# Mutations in a nanobody designed against a DUF4426 domain-containing protein

Target, a DUF4426 domain-containing protein from Aliikangiella: MIGFNSKLFHLSQYSRRFLLIITSIIAAFSFTTSANEHTVGDVTVNYNALSAAMIPAEVASQYGITRSGRTGIVNIAVSKSGEPVIANIFGHGKNLAGQLKELAFKEIKEEKAIYYIATFTFRDGEKLIFDLQVQAEKKGILIPVKFKQQLYTQ

Starting nanobody (VHH): QVQLQESGGGLVQAGSSLRLACAATGSIFILFQMGWYRQAPGKQRGMVAIINDEADTAYADSVKGRFTISRDNAKNTVYLQMNSLKPEDTATYYCHAIEIYSSGGRYRLDNYWGQGTQVTVSS

Structure prediction before any mutation:
């Protein structure tokens, strides 16, 4: 008979594997050759946009992300003097026809990282323009971050 | 609706100075942030200098030490003092402003742009 702690061990192991999966996805997103970076003074903003279908189902479920082929993610990480910091993130996406994509960012704190994720819906091949204002440490100057991304449902 | 009116552009020789001004009307609150952006032909519009309502500033690396941004909160007016001008500073300069307000229990942010003023620096 497996002992009393086997359920706690499995939940703990699942939580560690979940943490490693999240960290790997966020780190790969932040360090990919397509990853974008904008620096003003001592503040650096790493940003990207991708399909939610690229996220493991367990991760998407844990953070309430719809993993449909029509769901996209904006991922933002902010550092000041090389250290991860909390931030306010304002702004929206839009397509070339001017249709707005509302963005509600959720903060994700991991042991050595702080990320912001917002979701939106998109159509296959849609070209998106993101126009953001990022406030490191939730105070001081608003840093403009503007970028383009084309997304595919597959 | 916030409206922005720029002034102070012109044609000058390299090494000269210019002072841009941008007055904002149509807000009952102090604008959270004002700033200057520029766009040269064939280039994307880029940040030059920004200043918030507490006078915190940031500058593009290409203008640090030569340009100074300041504001008068009572007039909702932002200034850009441009010293030691170079031909590569030639661009259309746009005033930008940010208003923050609460709507539906959330903070929202509106962006406003001026029509632009031309700065041309001859060698």
């Amino acid at each position: 008979m497996i002992g009393f702690n086997s359920k706690l061990f499995h939940l703990s192991q699942y939580s560690r594997r979940f943490l490693l999966i999240i960290t790997s996805i966020i780190a790969a997103f932040s360090f990919t050759t397509s990853a974008n970076e904008h620096t003003v003074g001592d503040v650096t903003v790493n940003y990207n946009a991708l399909s939610a279908a690229m996220i493991p189902a367990e991760v998407a479920s844990q953070y309430g992300i719809t993993r449909s082929g029509r769901t996209g993610i904006v991922n933002i990480a902010v550092s000041k003097s090389g250290e991860p910091v909390i931030a306010n993130i304002f702004g929206h996406g839009k397509n070339l026809a001017g249709q707005l994509k509302e963005l509600a960012f959720k903060e994700i704190k991991e042991e050595k990282a702080i990320y912001y994720i917002a979701t939106f819906t998109f159509r296959d091949g849609e070209k998106l323009i993101f126009d953001l204002q990022v406030q490191a440490e939730k105070k001081g100057i608003l840093i403009p971050v503007k970028f383009k991304q084309q997304l595919y449902t597959q | 609706q916030v409206q922005l009116q720029e002034s102070g552009g012109g044609l000058v020789q390299a090494g000269s100075s210019l002072r841009l001004a941008c007055a904002a009307t149509g807000s009952i609150f102090i604008l959270f942030q004002m700033g200057w952006y520029r766009q040269a032909p064939g280039k994307q519009r880029g940040m030059v200098a920004i200043i918030n309502d507490e006078a915190d500033t940031a500058y593009a690396d290409s203008v640090k030490g030569r340009f100074t941004i300041s504001r008068d909160n009572a007039k909702n007016t932002v200034y850009l003092q441009m010293n030691s001008l170079k031909p590569e500073d030639t661009a259309t300069y746009y005033c930008h402003a940010i208003e923050i307000y609460s709507s539906g229990g959330r903070y929202r942010l509106d962006n406003y742009w001026g029509q632009g003023t031309q700065v041309t620096v001859s060698s």

The site comprises target strand residues V40, F90, Q133, Q135, P144 and K148, and loop residues K139, G140, I141 and L142. Initially, binder F32, Q33, I50 and N52 meet the loop, binder I98 and L109 reach target Q133, and binder framework residues Y37 and M47 rest on target P144. Numbering is sequential along each chain and follows no antibody scheme.

All structures and outcomes come from computation, not experiment. Each step mutates the current lead, the best design up to that point.

## Step 1: I50G

Binder I50, in CDR2, rests against target I141. With I50G, predicted affinity for the target is maintained.

Glycine keeps only a marginal contact, but binder A58 now meets target I141 and binder D56 meets target G140, which may compensate. The mutation is not carried forward.

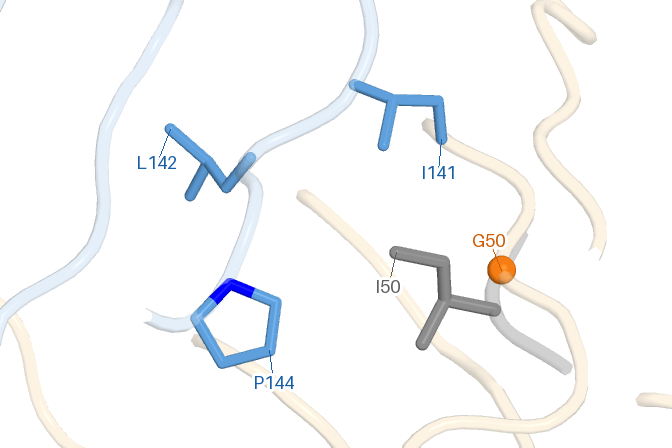
I50G beside target I141, L142 and P144, with the old side chain in gray, the new residue in orange and target residues in blue. These views use one predicted model apiece and draw its polar contacts as dashes; a bond that most other predictions lack is treated as absent in the text.

## Step 2: Q33I + Y107L + R108N

Binder Q33, in CDR1, lies against target I141 and L142 and hydrogen-bonds to the L142 backbone. In CDR3, Y107 grazes target F90 and R108 has no consistent contact. Predicted binding after these mutations is far worse than that of the current lead.

The variant cannot be placed reliably and is dropped. Isoleucine cannot form the side-chain hydrogen bond, a plausible cause that this step does not isolate.

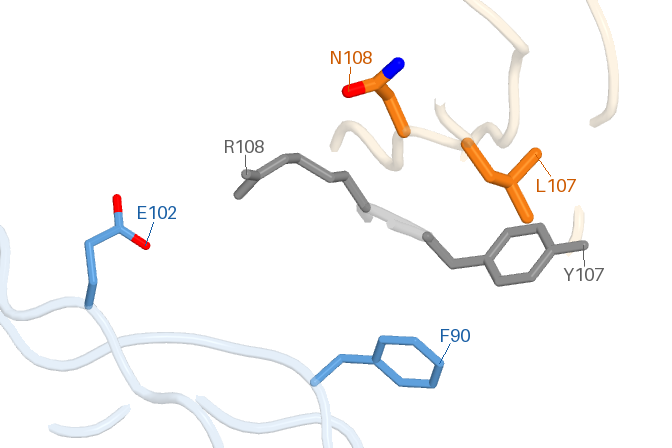
Y107L + R108N near target F90 and E102, with the variant overlaid on the earlier design's pose.

## Step 3: I51V + N52R + L109W

In CDR2, I51 brushes target I141 and N52 sits against it, while CDR3 L109 contacts target F90 and Q133. This variant may well bind far less tightly than the current lead, according to the prediction.

No dependable bound structure emerges, and the lead stands. Arginine and tryptophan may be too bulky for these contact positions, although the individual effects are unresolved.

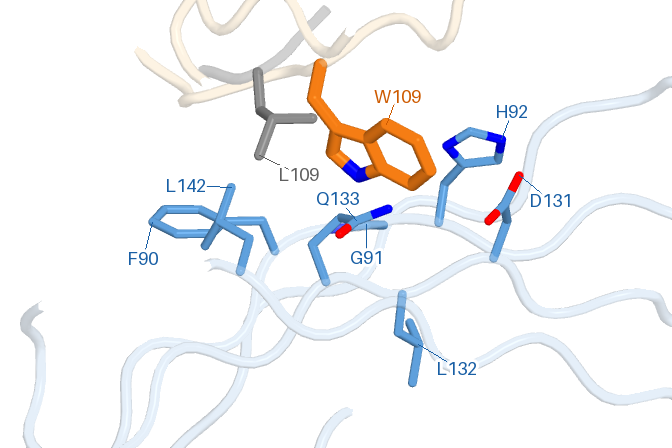
L109W among target residues including F90, H92, Q133 and L142.

## Step 4: D56F + I98A + N111Y

CDR2 D56 skims target G140 and I141. In CDR3, I98 lies against target Q133 and L142, and N111 just reaches that glutamine. Predicted affinity is greatly worsened.

The binding mode becomes uncertain and the set is discarded. Alanine may leave a gap over target L142, or the added aromatic rings may fit poorly.

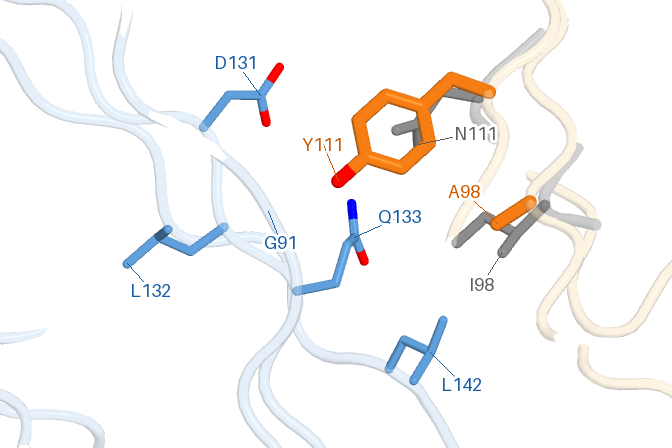
I98A + N111Y near target D131, Q133 and L142.

## Step 5: F32Y

Binder F32, in CDR1, leans on target L142. Modelled binding after F32Y is better than that of the current lead.

Y32 retains that contact and adds hydrogen bonds to target Q135 and the backbone of target G140. Tyrosine differs only by a hydroxyl, so the gain probably comes from reaching these polar groups while the ring still covers the leucine. This variant becomes the current lead.

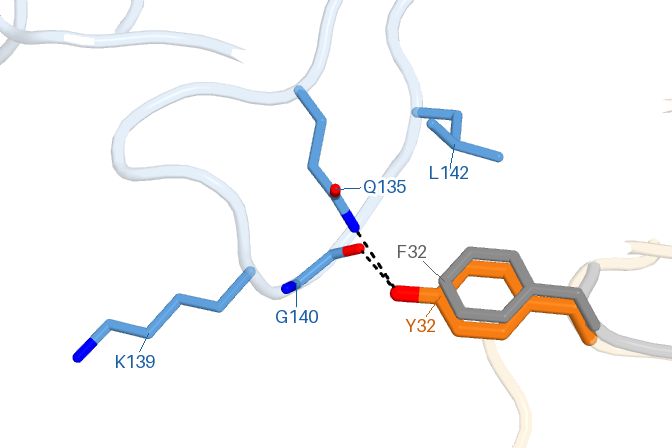
F32Y with target Q135, K139, G140 and L142.

## Step 6: R106V

Binder R106, in CDR3, makes no lasting contact with the target. Taken alone, the R106V variant is expected to bind about as tightly as the current lead.

Valine finds no partner either, suggesting that the charge here contributes little. The lead keeps R106.

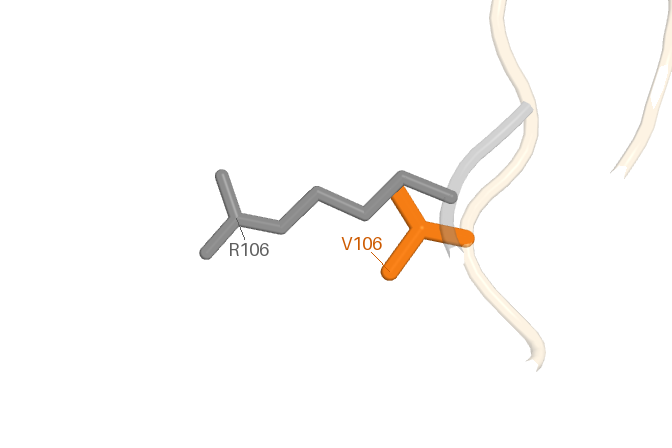
R106V, with no target residue near enough to draw.

## Step 7: H96T + I98R + L109Q

All three positions lie in CDR3. H96 grazes target Q133, I98 contacts target Q133 and L142, and L109 contacts target F90 and Q133. Computed affinity falls sharply.

The variant has no trustworthy placement and is set aside. Polar replacements for binder I98 and L109 probably suit the nonpolar target F90 and L142 poorly, though H96T may also contribute.

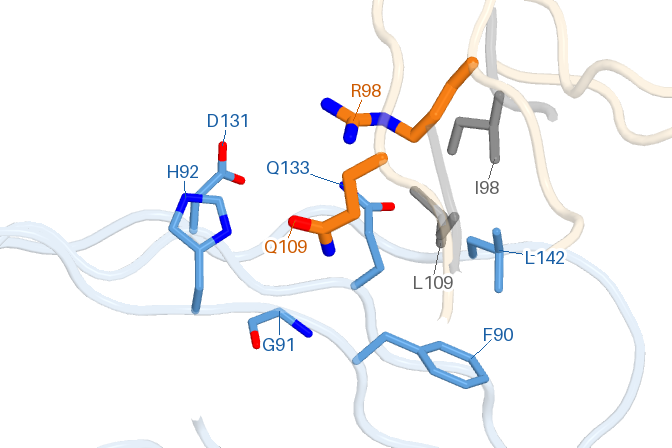
I98R + L109Q with target residues including F90, Q133 and L142.

## Step 8: I28T + T57A + N111Q

CDR1 I28 has no regular target partner, CDR2 T57 brushes target I141, and CDR3 N111 just reaches target Q133. Predicted binding is better than that of the current lead.

Binder Q111 now hydrogen-bonds to target Q133, while binder T28 and A57 make no stable contact. Glutamine's extra methylene plausibly brings the amide into range, but its share of the gain is not isolated. All three mutations are carried forward.

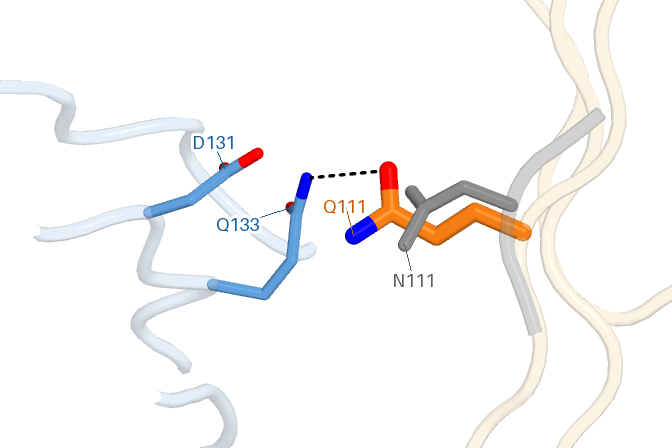
N111Q beside target D131 and Q133.

## Step 9: Y107I

Binder Y107, in CDR3, touches target F90 only lightly. In the prediction, the Y107I variant binds roughly as tightly as the current lead.

Isoleucine makes fuller contact with target F90, and the contacts do not explain why this brings no gain. The lead retains Y107.

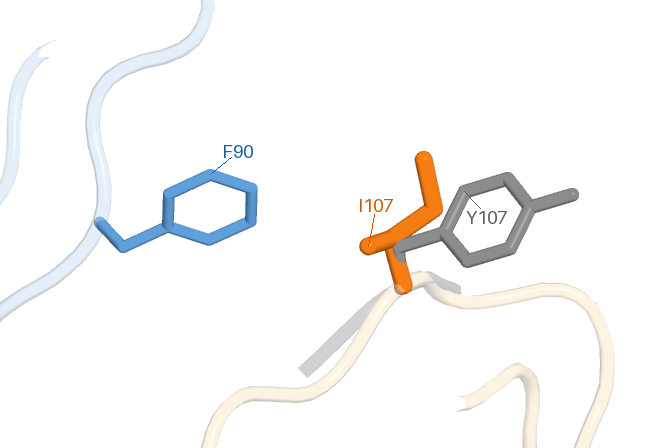
Y107I next to target F90.

## Step 10: Y32T + D56Y + Q111W

Binder Y32 covers target L142 and hydrogen-bonds to target Q135 and G140. Binder D56 skims target G140 and I141, and binder Q111 hydrogen-bonds to target Q133. Predicted affinity is much reduced.

T32 scarcely reaches target L142, and Y56 only brushes target I141. W111 spreads over target G91, H92, D131 and Q133, and binder I100 gains contact with target F90. This added packing apparently cannot replace the lost hydrogen bonds and the ring at position 32. The lead is unchanged.

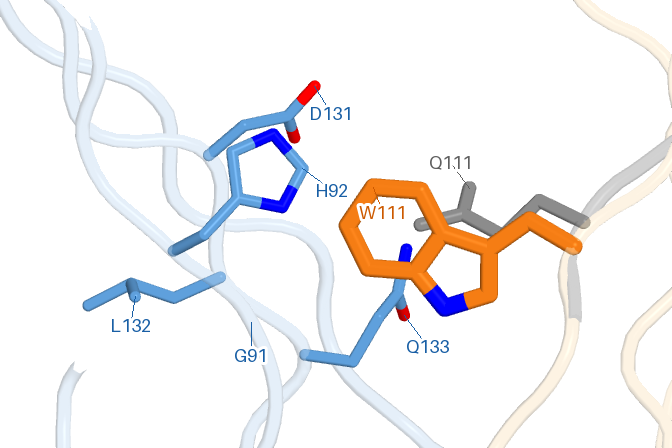
Q111W with target G91, H92, D131, L132 and Q133.

## Step 11: S102T

Binder S102, in CDR3, lacks a persistent target contact. Computed binding after S102T is on par with that of the current lead.

Threonine likewise stays unengaged. Binder L109 picks up contact with target L142 without evident benefit, and the mutation is not kept.

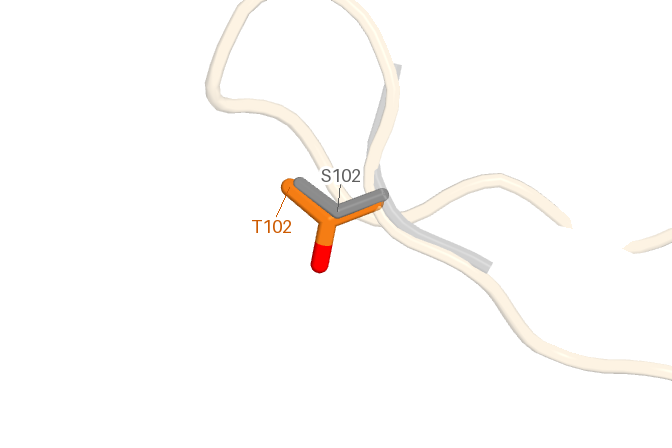
S102T, with no target residue within drawing distance.

## Step 12: Q33V

In the current lead, binder Q33 sits against target L142 and hydrogen-bonds to its backbone. Taken alone, the Q33V variant is predicted to bind far less tightly.

This one mutation leaves no reliable bound arrangement, so Q33 stays. Valine is shorter and has no amide, which suggests that glutamine's reach to the target backbone anchors the interface.

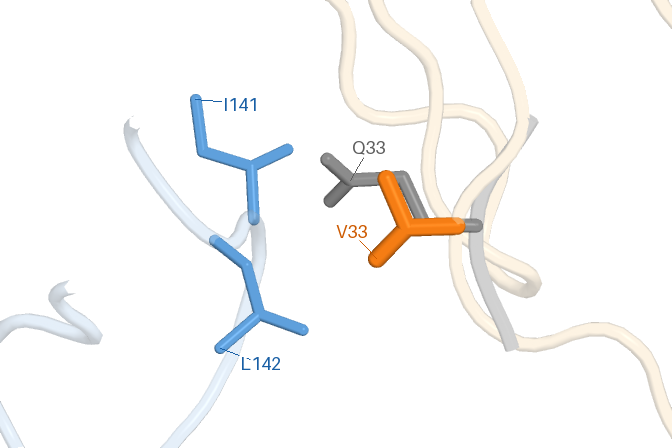
Q33V near target I141 and L142, with the variant superimposed on the earlier design's pose.

## Step 13: Q33Y + N52S + Q111L

Binder Q33 hydrogen-bonds to the target L142 backbone, N52 rests on target I141, and Q111 hydrogen-bonds to target Q133. Modelled affinity is greatly worsened.

The variant cannot be positioned with confidence and is dropped. Given step 12, losing Q33 could suffice, but the smaller serine and the leucine, whose side chain cannot hydrogen-bond, may add to the loss.

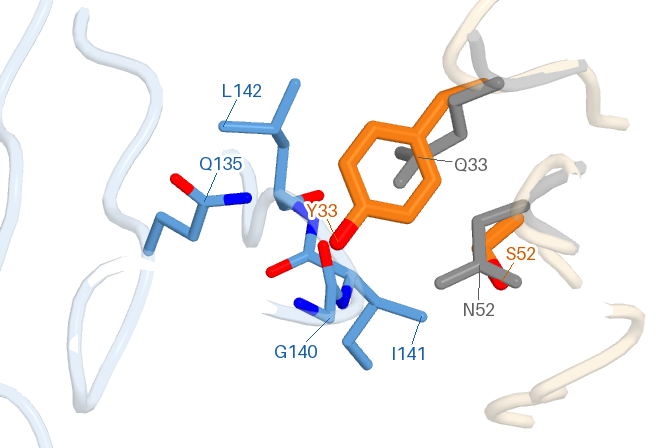
Q33Y + N52S near target Q135, G140, I141 and L142, overlaid on the earlier design's pose.

## Step 14: F29S + I30S + I100M

CDR1 F29 and I30 have no sustained target contact, and CDR3 I100 grazes target L142. Predicted binding after these mutations is better than that of the current lead.

M100 lies against both target F90 and L142, while neither serine engages the target. The longer, flexible methionine plausibly bridges these hydrophobic side chains, although the serines could act indirectly through the shape of CDR1. All three mutations are carried forward.

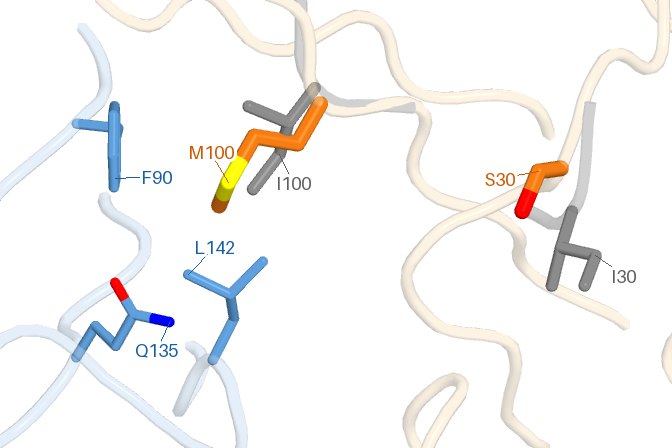
I30S + I100M with target F90, Q135 and L142.

## Step 15: L31I + S103R + R106V

CDR1 L31 and CDR3 S103 and R106 all lack consistent target contacts. This variant is expected to bind about as tightly as the current lead.

The replacements also find no steady partners, which probably explains the neutral result. None is kept.

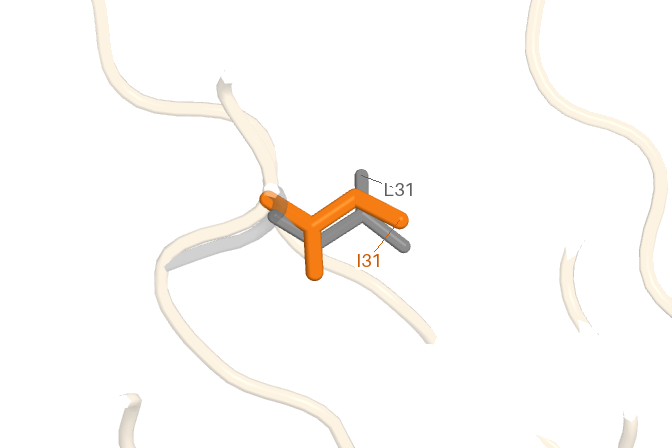
L31I, with no target residue close enough to show.

## Final design: I28T + F29S + I30S + F32Y + T57A + I100M + N111Q

The best design overall is that of step 14. It has a confidently modelled interface and is predicted to bind far better than the starting nanobody.

Final sequence: QVQLQESGGGLVQAGSSLRLACAATGSTSSLYQMGWYRQAPGKQRGMVAIINDEADAAYADSVKGRFTISRDNAKNTVYLQMNSLKPEDTATYYCHAIEMYSSGGRYRLDQYWGQGTQVTVSS

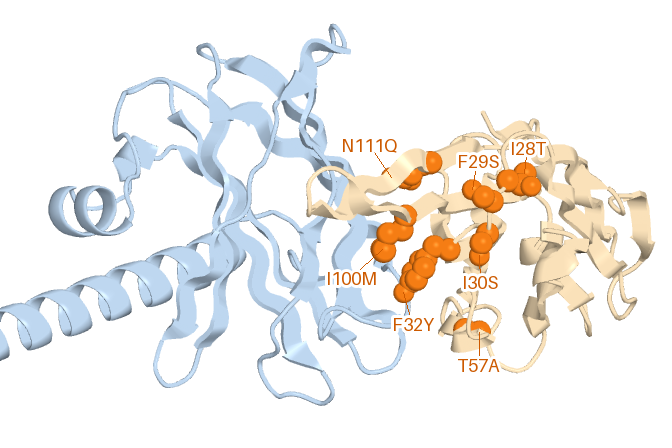
The whole final complex, with the target in pale blue, the binder in pale orange and side chains that differ from the start as orange spheres.

## What the predictions favor at this site

The predictions favor nonpolar coverage of target F90 and L142, supplied by binder I98, M100 and L109, with Y107 also meeting F90 in the final model. Binder I50 and N52 cover target I141, although glycine is tolerated at position 50. Binder Y37 and M47 cover target P144 but are untested.

Around this patch, they favor side chains that reach hydrogen-bond partners. The clearest evidence supports tyrosine at binder position 32, for target Q135 and the G140 backbone, and glutamine at 33, for the target L142 backbone. Glutamine at 111, which bonds to target Q133, and methionine at 100 are supported only in combination with other mutations.

The predictions argue against exchanging binder Q33 for a hydrophobic residue. From combined mutations alone, they also disfavor shrinking binder Y32 or I98, making I98 or L109 polar, and enlarging N52 or L109. Changes confined to the non-contacting binder positions 31, 102, 103 and 106 make little predicted difference.